Scientist: Which surface does this binder cover? The target is a SPOR domain-containing protein from Comamonadaceae, and the binder is an antibody Fv.

The target sequence is: MTSNANNHSIAIGKYLVSPFSRQLADGQYAASVSIRSGRGSASTDRVMRFKGSFFSENAAHLYAREQGLVWVSESRQPAASRMSLAC

The starting design is: VH: DVKLVESGGGLVKPGGSLKLSCAASGFTISSYYMSWVRQTPEKRLEWVAIIWPLSGQKYYSDSVKGRFTISRDNAKNTLYLQMSSLKSEDTAMYYCTRIDIKPLENKIKIYWGQGTSVTVSS VL: DIQMTQSPASLSASVGETVTITCRASGNANDNVAWYQQKQGKSPQLLVYNADSLADGVPSRFSGSGSGTQYSLKINSLQPEDFGSYYCQHLTLDLSTFGGGTKLEIK

A model of the two together, with the target as the first chain:
């Protein structure tokens, strides 16, 4: 099994969003995203591994990217405002 | 409250065109996965098309690719399905859906409209 | 594309019985399988997602199971409100297919 690390990382404010795809044994793709915040030894890293698969690597990558961007957007808003962004 | 209301169905001749609408209320359409699913007279369910939130990435079933276009108008909060080169096989009830995926909670929720009927017949 | 072959096409059962509906996927579905109930005159409603997770509000007498290419929906202690049609679906966000459906009639 193979995975693509650090493909198309995106900096948003203090966050670095890094989408990944991994080819599954059957040729489909799984998606995950790393969201890092902070600097040096004070940084934190959140990894979300998404259940489900995709027929194309581009779909898996785009999904990971979009979920990372949504997470960052929701984390920069008060909790009451996030009710309109379901993911 | 989440509400999806389809409209624009009707009777059309083979080779014709029709544009379906799905008026959404209670949420912002561009923030969600939106899809069209159809149900044939034989009661088979067939996925038709999906548009992704934010980017607007689109995917189509092979049976409609090149003939149908999914789109949305964010100002009107409305999803569309432009159908062209219609065939008798396209006769169905067409449902608009919203797909909620909460990957951190590992949850899926799906909202359906009531459907709009399309009949392709000479 | 992954095709879903659903069986049986129709089924009659009595209240209180246990029934099982199956779907065979033409390739590994990776547990991306959903189950729907459709009552006459209504749109479909999600029962199960990710092969074995119950949707909110679905009674515990419903359960999903399976992996790889074989998936099942089980209804324990059948109730009068359970009659209708049932569909499996292979669900991804770039391609999706449904099984042919099962009509469940209560004797």
């Amino acid at each position: 099994m193979t995975s693509n690390a650090n493909n198309h990382s995106i900096a948003i404010g203090k966050y670095l969003v890094s989408p990944f795809s991994r080819q599954l044994a059957d040729g489909q793709y799984a998606a995950s995203v790393s969201i890092r915040s902070g600097r040096g030894s004070a940084s934190t890293d959140r990894v979300m591994r998404f259940k489900g698969s995709f027929f194309s690597e581009n779909a898996a990558h785009l999904y990971a990217r979009e979920q990372g961007l949504v997470w960052v957007s929701e984390s920069r808003q008060p909790a009451a405002s996030r009710m309109s962004l379901a993911c | 409250d989440v509400k999806l209301v389809e409209s624009g169905g009707g009777l059309v001749k083979p080779g014709g065109s029709l544009k379906l609408s799905c008026a959404a209320s209670g949420f912002t359409i561009s923030s969600y996965y939106m899809s069209w699913v159809r149900q044939t007279p034989e009661k088979r369910l067939e996925w038709v098309a999906i548009i992704w939130p934010l980017s607007g990435q689109k995917y189509y079933s092979d049976s409609v690719k090149g003939r149908f276009t999914i789109s949305r108008d964010n100002a009107k909060n409305t999803l569309y399905l432009q159908m062209s080169s219609l065939k008798s096989e396209d006769t169905a009830m067409y449902y608009c859906t919203r797909i909620d995926i909460k990957p951190l909670e590992n949850k899926i929720k799906i909202y359906w409209g009531q459907g709009t009927s399309v009949t392709v017949s000479s | 594309d992954i095709q879903m072959t659903q069986s049986p096409a129709s089924l009659s059962a009595s209240v209180g019985e246990t029934v099982t509906i199956t779907c065979r996927a033409s390739g590994n579905a990776n547990d991306n399988v959903a189950w729907y109930q459709q009552k006459q005159g209504k749109s479909p409603q999600l029962l199960v997602y990710n092969a074995d997770s119950l949707a909110d509000g679905v009674p515990s007498r419903f359960s999903g199971s399976g992996s790889g290419t074989q998936y099942s929906l089980k209804i324990n202690s059948l109730q009068p409100e359970d009659f209708g049609s049932y569909y499996c679906q292979h669900l991804t966000l770039d391609l999706s297919t449904f099984g042919g459906g099962t009509k469940l009639e209560i004797k």

Colleague: It covers a loop rich in phenylalanine and serine, the helix that follows, and a few neighbouring residues. All structures and outcomes here are computed predictions, and none has been measured. Binder residues carry HC or LC, for heavy or light chain, and unprefixed residues are the target's. Numbering is sequential along each chain, with no antibody scheme. Each round starts from the best design so far, the reference, and is compared with it.

Scientist: What does N to D at HC position 106 do?

Colleague: HC N106, in CDR-H3, only grazes K51. The mutation is predicted to be helpful and enters the reference. The aspartate rests against K51 and forms a salt bridge, so the gain probably comes from giving the lysine an opposite charge with little change in size.

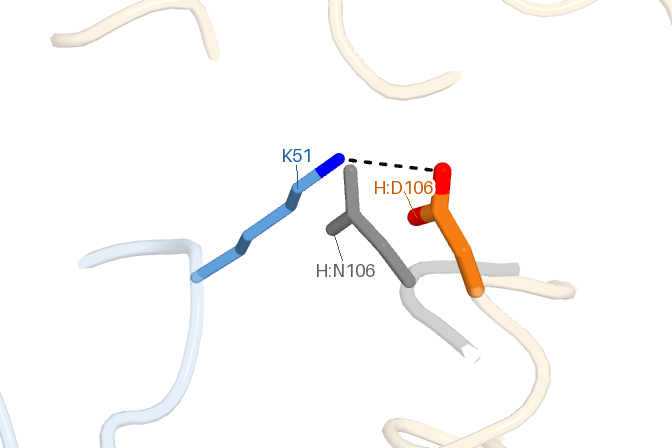
N to D at HC position 106 beside K51, with the old side chain gray, the new one orange and the target blue. Each close-up shows one of several predicted models, with close polar atoms joined by dashes; the text counts only contacts that most of the models share.

Scientist: And N to D at LC position 32?

Colleague: LC N32, in CDR-L1, lies against G52 and hydrogen-bonds to S53. On this reference, aspartate is predicted to be very harmful. No reliable pose emerges, so contacts cannot explain why.

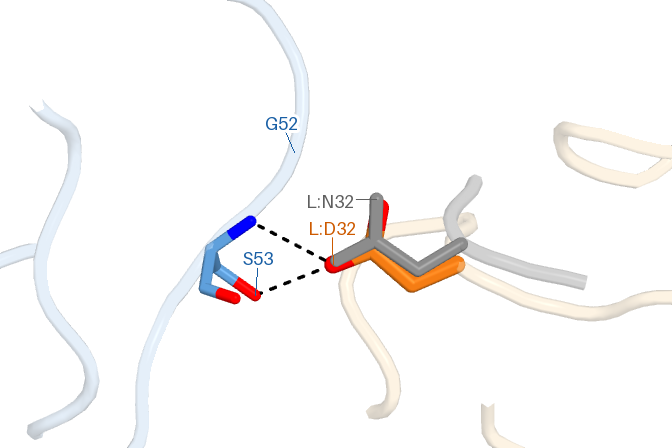
N to D at LC position 32, with target G52 and S53.

Scientist: What about Y to V at HC position 59?

Colleague: HC Y59, in CDR-H2, brushes S56 and A59. Valine is predicted to be very harmful, and the complex cannot be modelled with confidence. The ring may provide support that its light contacts understate.

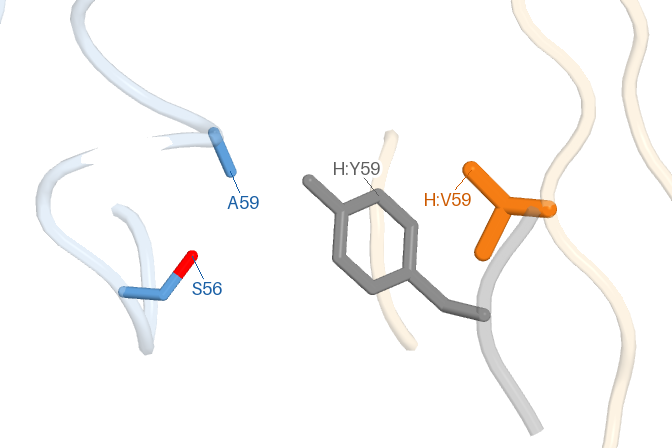
Y to V at HC position 59, with target S56 and A59.

Scientist: How does N to R at LC position 32 fare?

Colleague: It replaces the asparagine that meets G52 and S53, and is predicted to be very harmful. Arginine lies along K51 and G52 and bonds to the K51 backbone, while HC Y33 gains a bond to Q67. However, both LC 32 and LC T92 lose contact with S53, which may outweigh those gains.

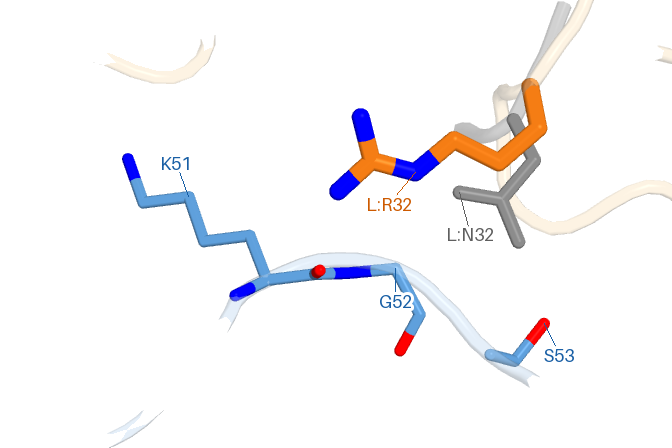
N to R at LC position 32, with target K51, G52 and S53.

Scientist: What of N to D at LC position 50 with T to S at LC position 92?

Colleague: LC N50, in CDR-L2, has no lasting contact, and LC T92, in CDR-L3, sits against S53 and F55. The pair is predicted to be helpful, and both are kept. LC D50 just reaches K51, while LC S92 retains F55 and hydrogen-bonds to the S53 backbone. Either the added charge or that bond could be responsible.

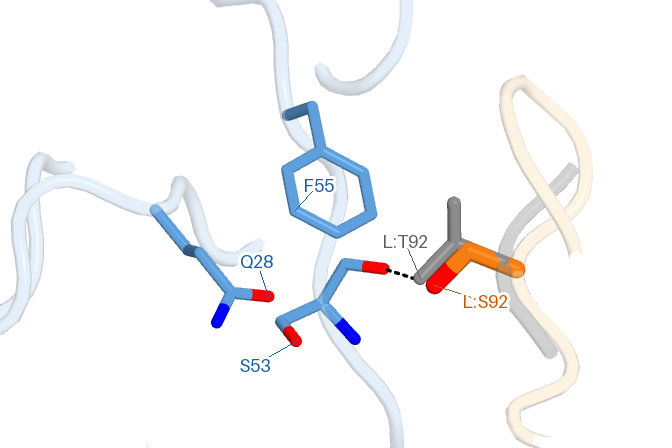
T to S at LC position 92, with target Q28, S53 and F55.

Scientist: And P to K at HC position 53 with S to T at LC position 92?

Colleague: HC P53, in CDR-H2, grazes E66, and LC S92 holds the S53 backbone and F55. This round is predicted to be harmful. Lysine forms no salt bridge with E66, and threonine touches S53 without the backbone bond. Losing that bond is a plausible cause, but so is losing proline's rigidity.

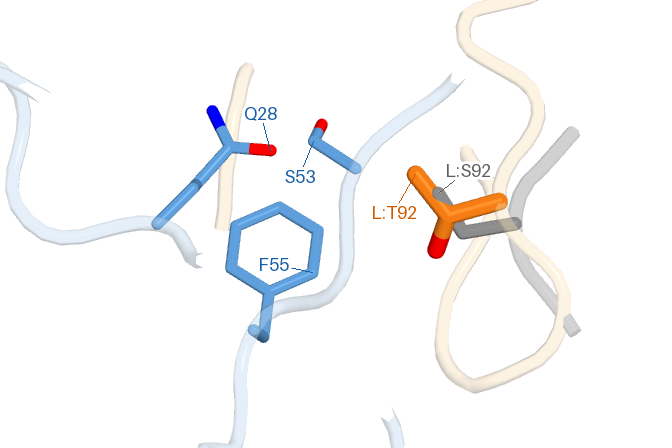
S to T at LC position 92, with target Q28, S53 and F55.

Scientist: What happens with L to V at HC position 54 and S to G at HC position 55?

Colleague: In CDR-H2, HC L54 leans on E66 and L69, and HC S55 hydrogen-bonds to E66. Together the mutations are predicted to be very harmful. Both smaller residues merely skim E66, and LC N30 loses S53. Reduced contact with the helix or a floppier loop could account for it.

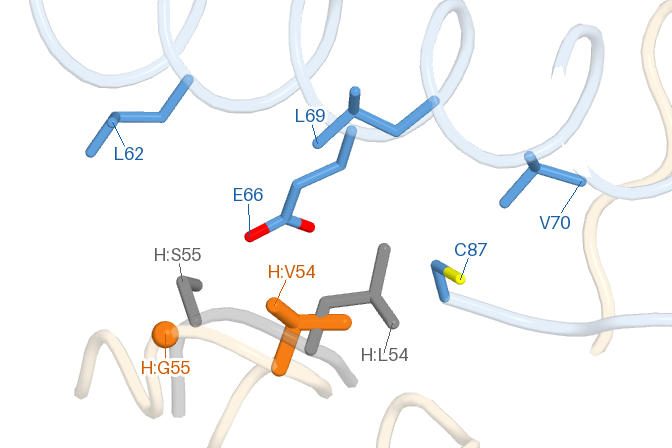
L to V at HC position 54 and S to G at HC position 55, with target L62, E66 and L69.

Scientist: How about W to F at HC position 52?

Colleague: HC W52, in CDR-H2, spans F54, A59, L62 and Y63. Phenylalanine is predicted to be helpful and joins the reference. It keeps only A59 and L62, and HC L54 and HC S55 let go of E66. In exchange, HC Q57 bonds to N58, HC Y59 bonds to the A59 backbone, and HC I101 meets Y63. The smaller ring seems to let its neighbours settle against the helix.

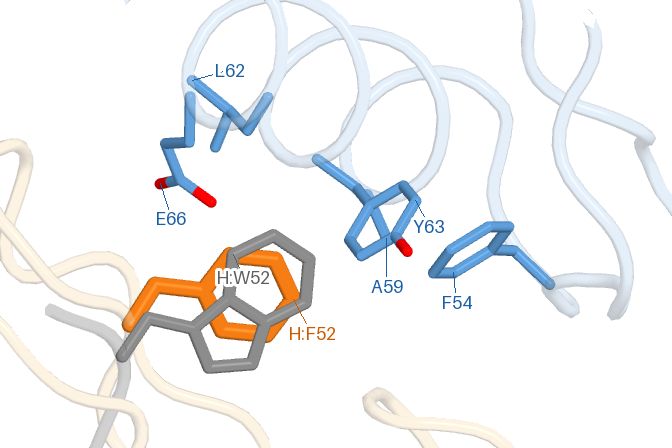
W to F at HC position 52, with target F54, A59, L62 and Y63.

Scientist: What follows from L to M at HC position 54 and P to M at HC position 103?

Colleague: HC L54 now only brushes L69, while HC P103, in CDR-H3, rests on F50 and Q67. The combination is predicted to be harmful. HC M54 reaches E66 and L69, and HC M103 adds M48 and W71, but HC L104 loses M48. Perhaps the extra reach does not repay the added flexibility.

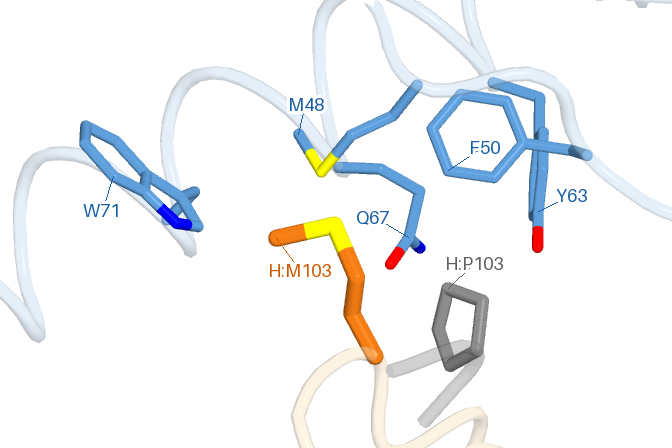
P to M at HC position 103, with target M48, F50, Q67 and W71.

Scientist: And Y to M at HC position 33 with L to Y at LC position 93?

Colleague: HC Y33, in CDR-H1, touches Y63 and bonds to E66. LC L93, in CDR-L3, contacts F54 and Y63. Replacing both is predicted to be harmful. Methionine keeps only Y63, while the new tyrosine runs along K51 to F54, making backbone bonds. The binder shifts and loses its bonds to N58 and A59, possibly trading its hold on the helix for the loop.

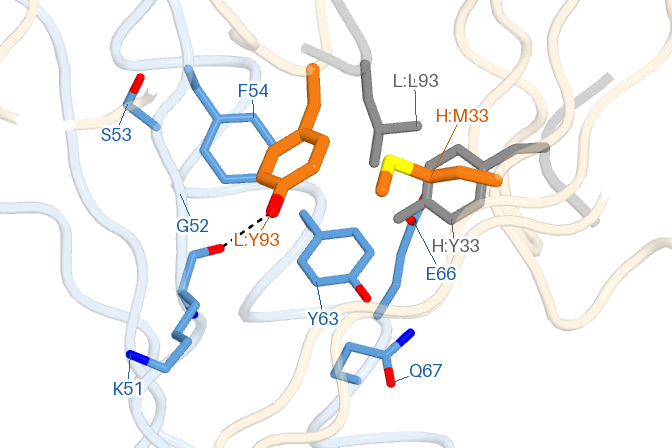
L to Y at LC position 93 and Y to M at HC position 33, with target K51 to F54, Y63 and E66.

Scientist: What does N to D at LC position 32 do on the current reference?

Colleague: LC N32 still meets G52 and bonds to S53. This time the mutation is predicted to be harmless, with essentially no change, so the reference keeps asparagine. Aspartate preserves both contacts and adds a bond to the S53 backbone. Its effect apparently depends on the surrounding design.

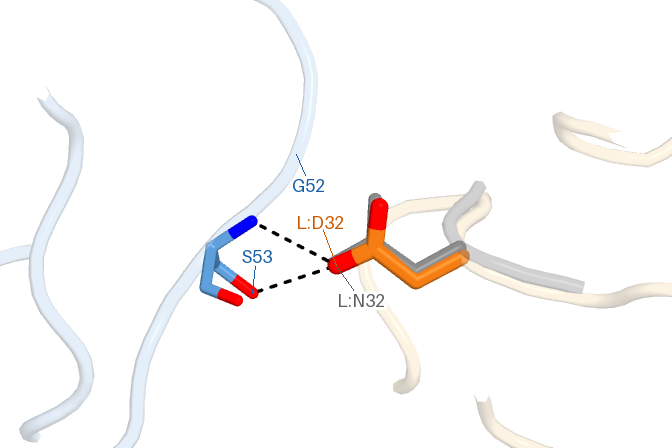
N to D at LC position 32, with target G52 and S53.

Scientist: What about L to F at HC position 54 with L to T at HC position 104?

Colleague: HC L54 skims L69, and HC L104, in CDR-H3, sits on M48. This pair is predicted to be harmful. Phenylalanine covers E66 and L69, but threonine hardly reaches M48 and W71. The weakened hydrophobic contact may be the cost, though neither mutation appears alone.

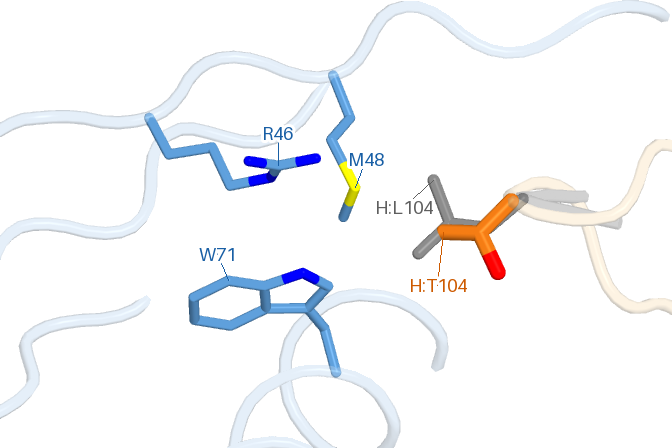
L to T at HC position 104, with target R46, M48 and W71.

Scientist: And Y to M at HC position 33 with N to R at LC position 30?

Colleague: HC Y33 engages Y63 and E66, and LC N30, in CDR-L1, hydrogen-bonds to D26. The round is predicted to be very harmful. Arginine touches L24 and forms a salt bridge with D26, yet methionine drops the E66 bond, HC Q57 loses N58, and LC I2 loses F55. Those scattered losses may outweigh the bridge, and either mutation could cause them.

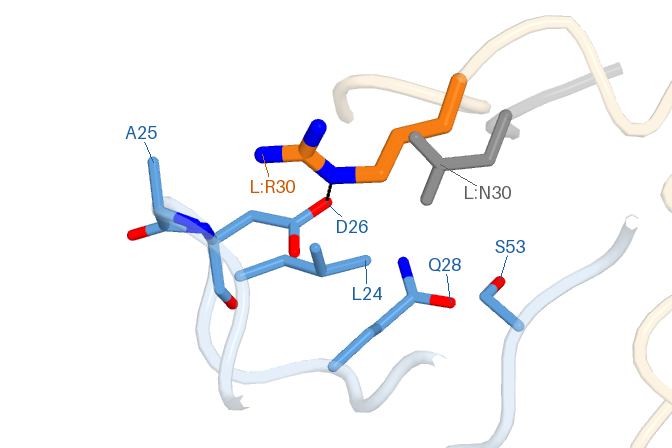
N to R at LC position 30, with target L24, D26 and Q28.

Scientist: How does I to L at HC position 101 turn out?

Colleague: HC I101, in CDR-H3, presses on Y63. Leucine is predicted to be harmful. It still touches Y63, so the contacts offer no explanation.

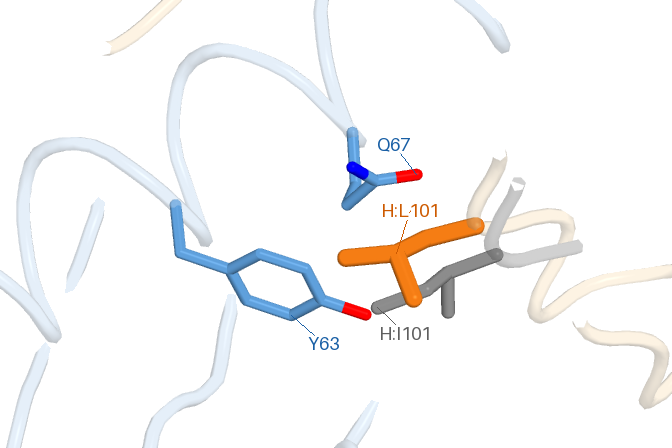
I to L at HC position 101, with target Y63 and Q67.

Scientist: And I to V at HC position 101?

Colleague: Shortening that same isoleucine against Y63 is predicted to be harmless, about level with the reference, which stays. Valine also keeps Y63. Unlike leucine, both valine and isoleucine branch at the beta carbon, so shape may matter more than size here.

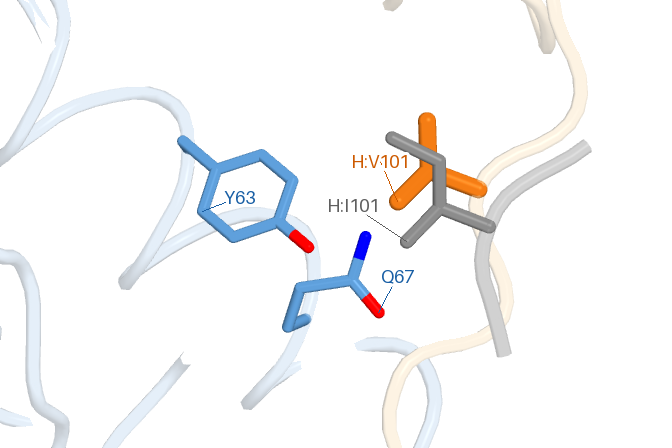
I to V at HC position 101, with target Y63 and Q67.

Scientist: What does S to D at LC position 92 bring?

Colleague: LC S92 bonds to the S53 backbone and touches F55. Aspartate is predicted to be very harmful. It bonds to S53 and meets F54, but the backbone bond goes, and F55 loses contact with LC 92, LC I2 and LC H90. HC Q57 also loses N58. A larger, charged group probably disturbs the fit around F55.

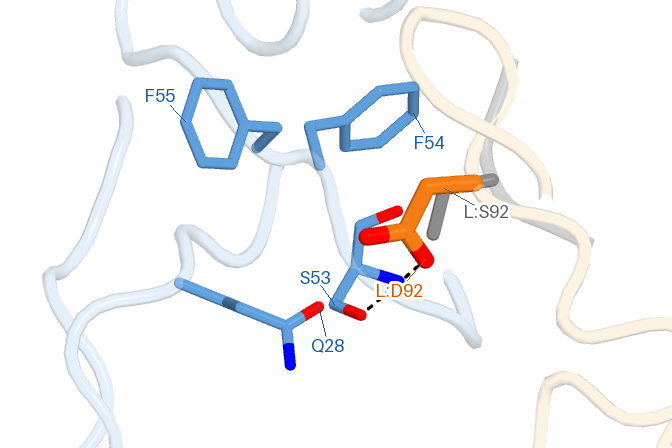
S to D at LC position 92, with target S53, F54 and F55.

Scientist: What about F to T at HC position 52?

Colleague: HC F52 lies against A59 and L62. Threonine is predicted to be very harmful and leaves the pose uncertain. Since both aromatic residues fare better, this site probably needs a broad hydrophobic face.

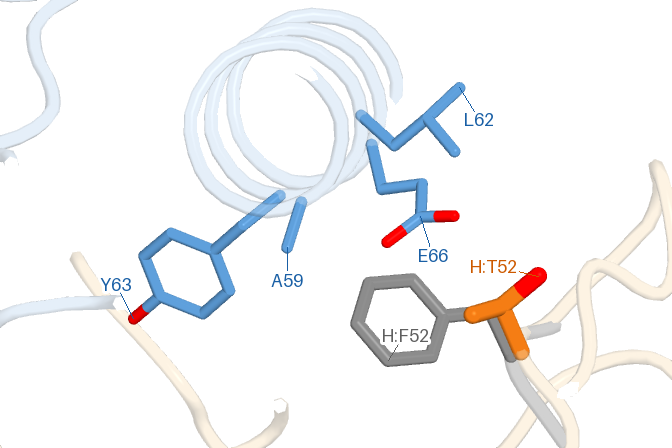
F to T at HC position 52, laid onto the earlier design's pose, with target A59, L62, Y63 and E66.

Scientist: And L to V at HC position 104 with L to H at LC position 93?

Colleague: HC L104 covers M48, and LC L93 bridges F54 and Y63. Changing both is predicted to be very harmful. No dependable pose results, so lost hydrophobic packing at either site is only a guess.

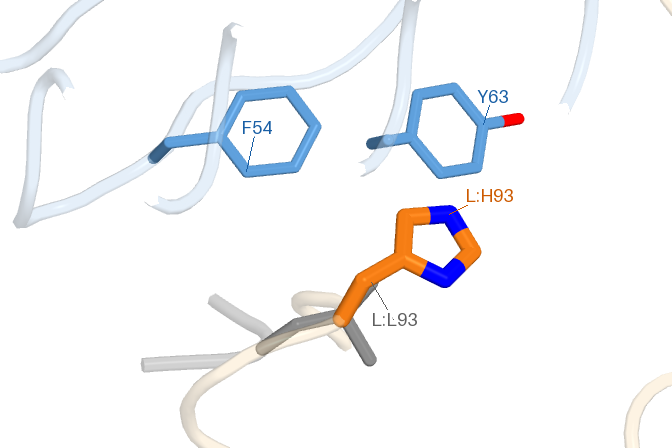
L to H at LC position 93, with target F54 and Y63.

Scientist: Which design comes out best overall?

Colleague: It carries N to D at HC position 106, W to F at HC position 52, N to D at LC position 50 and T to S at LC position 92. It is predicted to be far better than the start, with a confidently modelled interface.

Its sequence is: VH: DVKLVESGGGLVKPGGSLKLSCAASGFTISSYYMSWVRQTPEKRLEWVAIIFPLSGQKYYSDSVKGRFTISRDNAKNTLYLQMSSLKSEDTAMYYCTRIDIKPLEDKIKIYWGQGTSVTVSS VL: DIQMTQSPASLSASVGETVTITCRASGNANDNVAWYQQKQGKSPQLLVYDADSLADGVPSRFSGSGSGTQYSLKINSLQPEDFGSYYCQHLSLDLSTFGGGTKLEIK

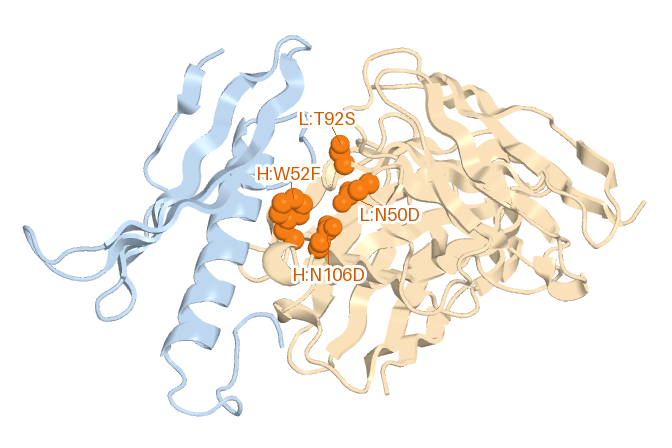
The whole final complex, with the target pale blue, the binder pale orange and side chains that differ from the start as orange spheres.

Scientist: So what does this target want from a binder?

Colleague: The predictions favor closely fitted hydrophobic side chains: phenylalanine at HC 52 against A59 and L62, and isoleucine or valine at HC 101 against Y63. Around them, they favor aspartate at HC 106 for K51, tyrosine at HC 59 beside A59, and small hydrogen-bonding partners for S53, namely serine at LC 92 and asparagine at LC 32. LC D94 grips the loop from F54 to S56, though it is never varied. On the weaker evidence of paired mutations, they also favor keeping HC Y33, HC P103, HC L104 and LC L93.

They argue against arginine at LC 32, aspartate at LC 92, leucine at HC 101, and small replacements for the rings at HC 52 and HC 59. Aspartate at LC 32 depends on context. Above all, they disfavor gaining local contacts at the expense of those around S53, F55 and the helix.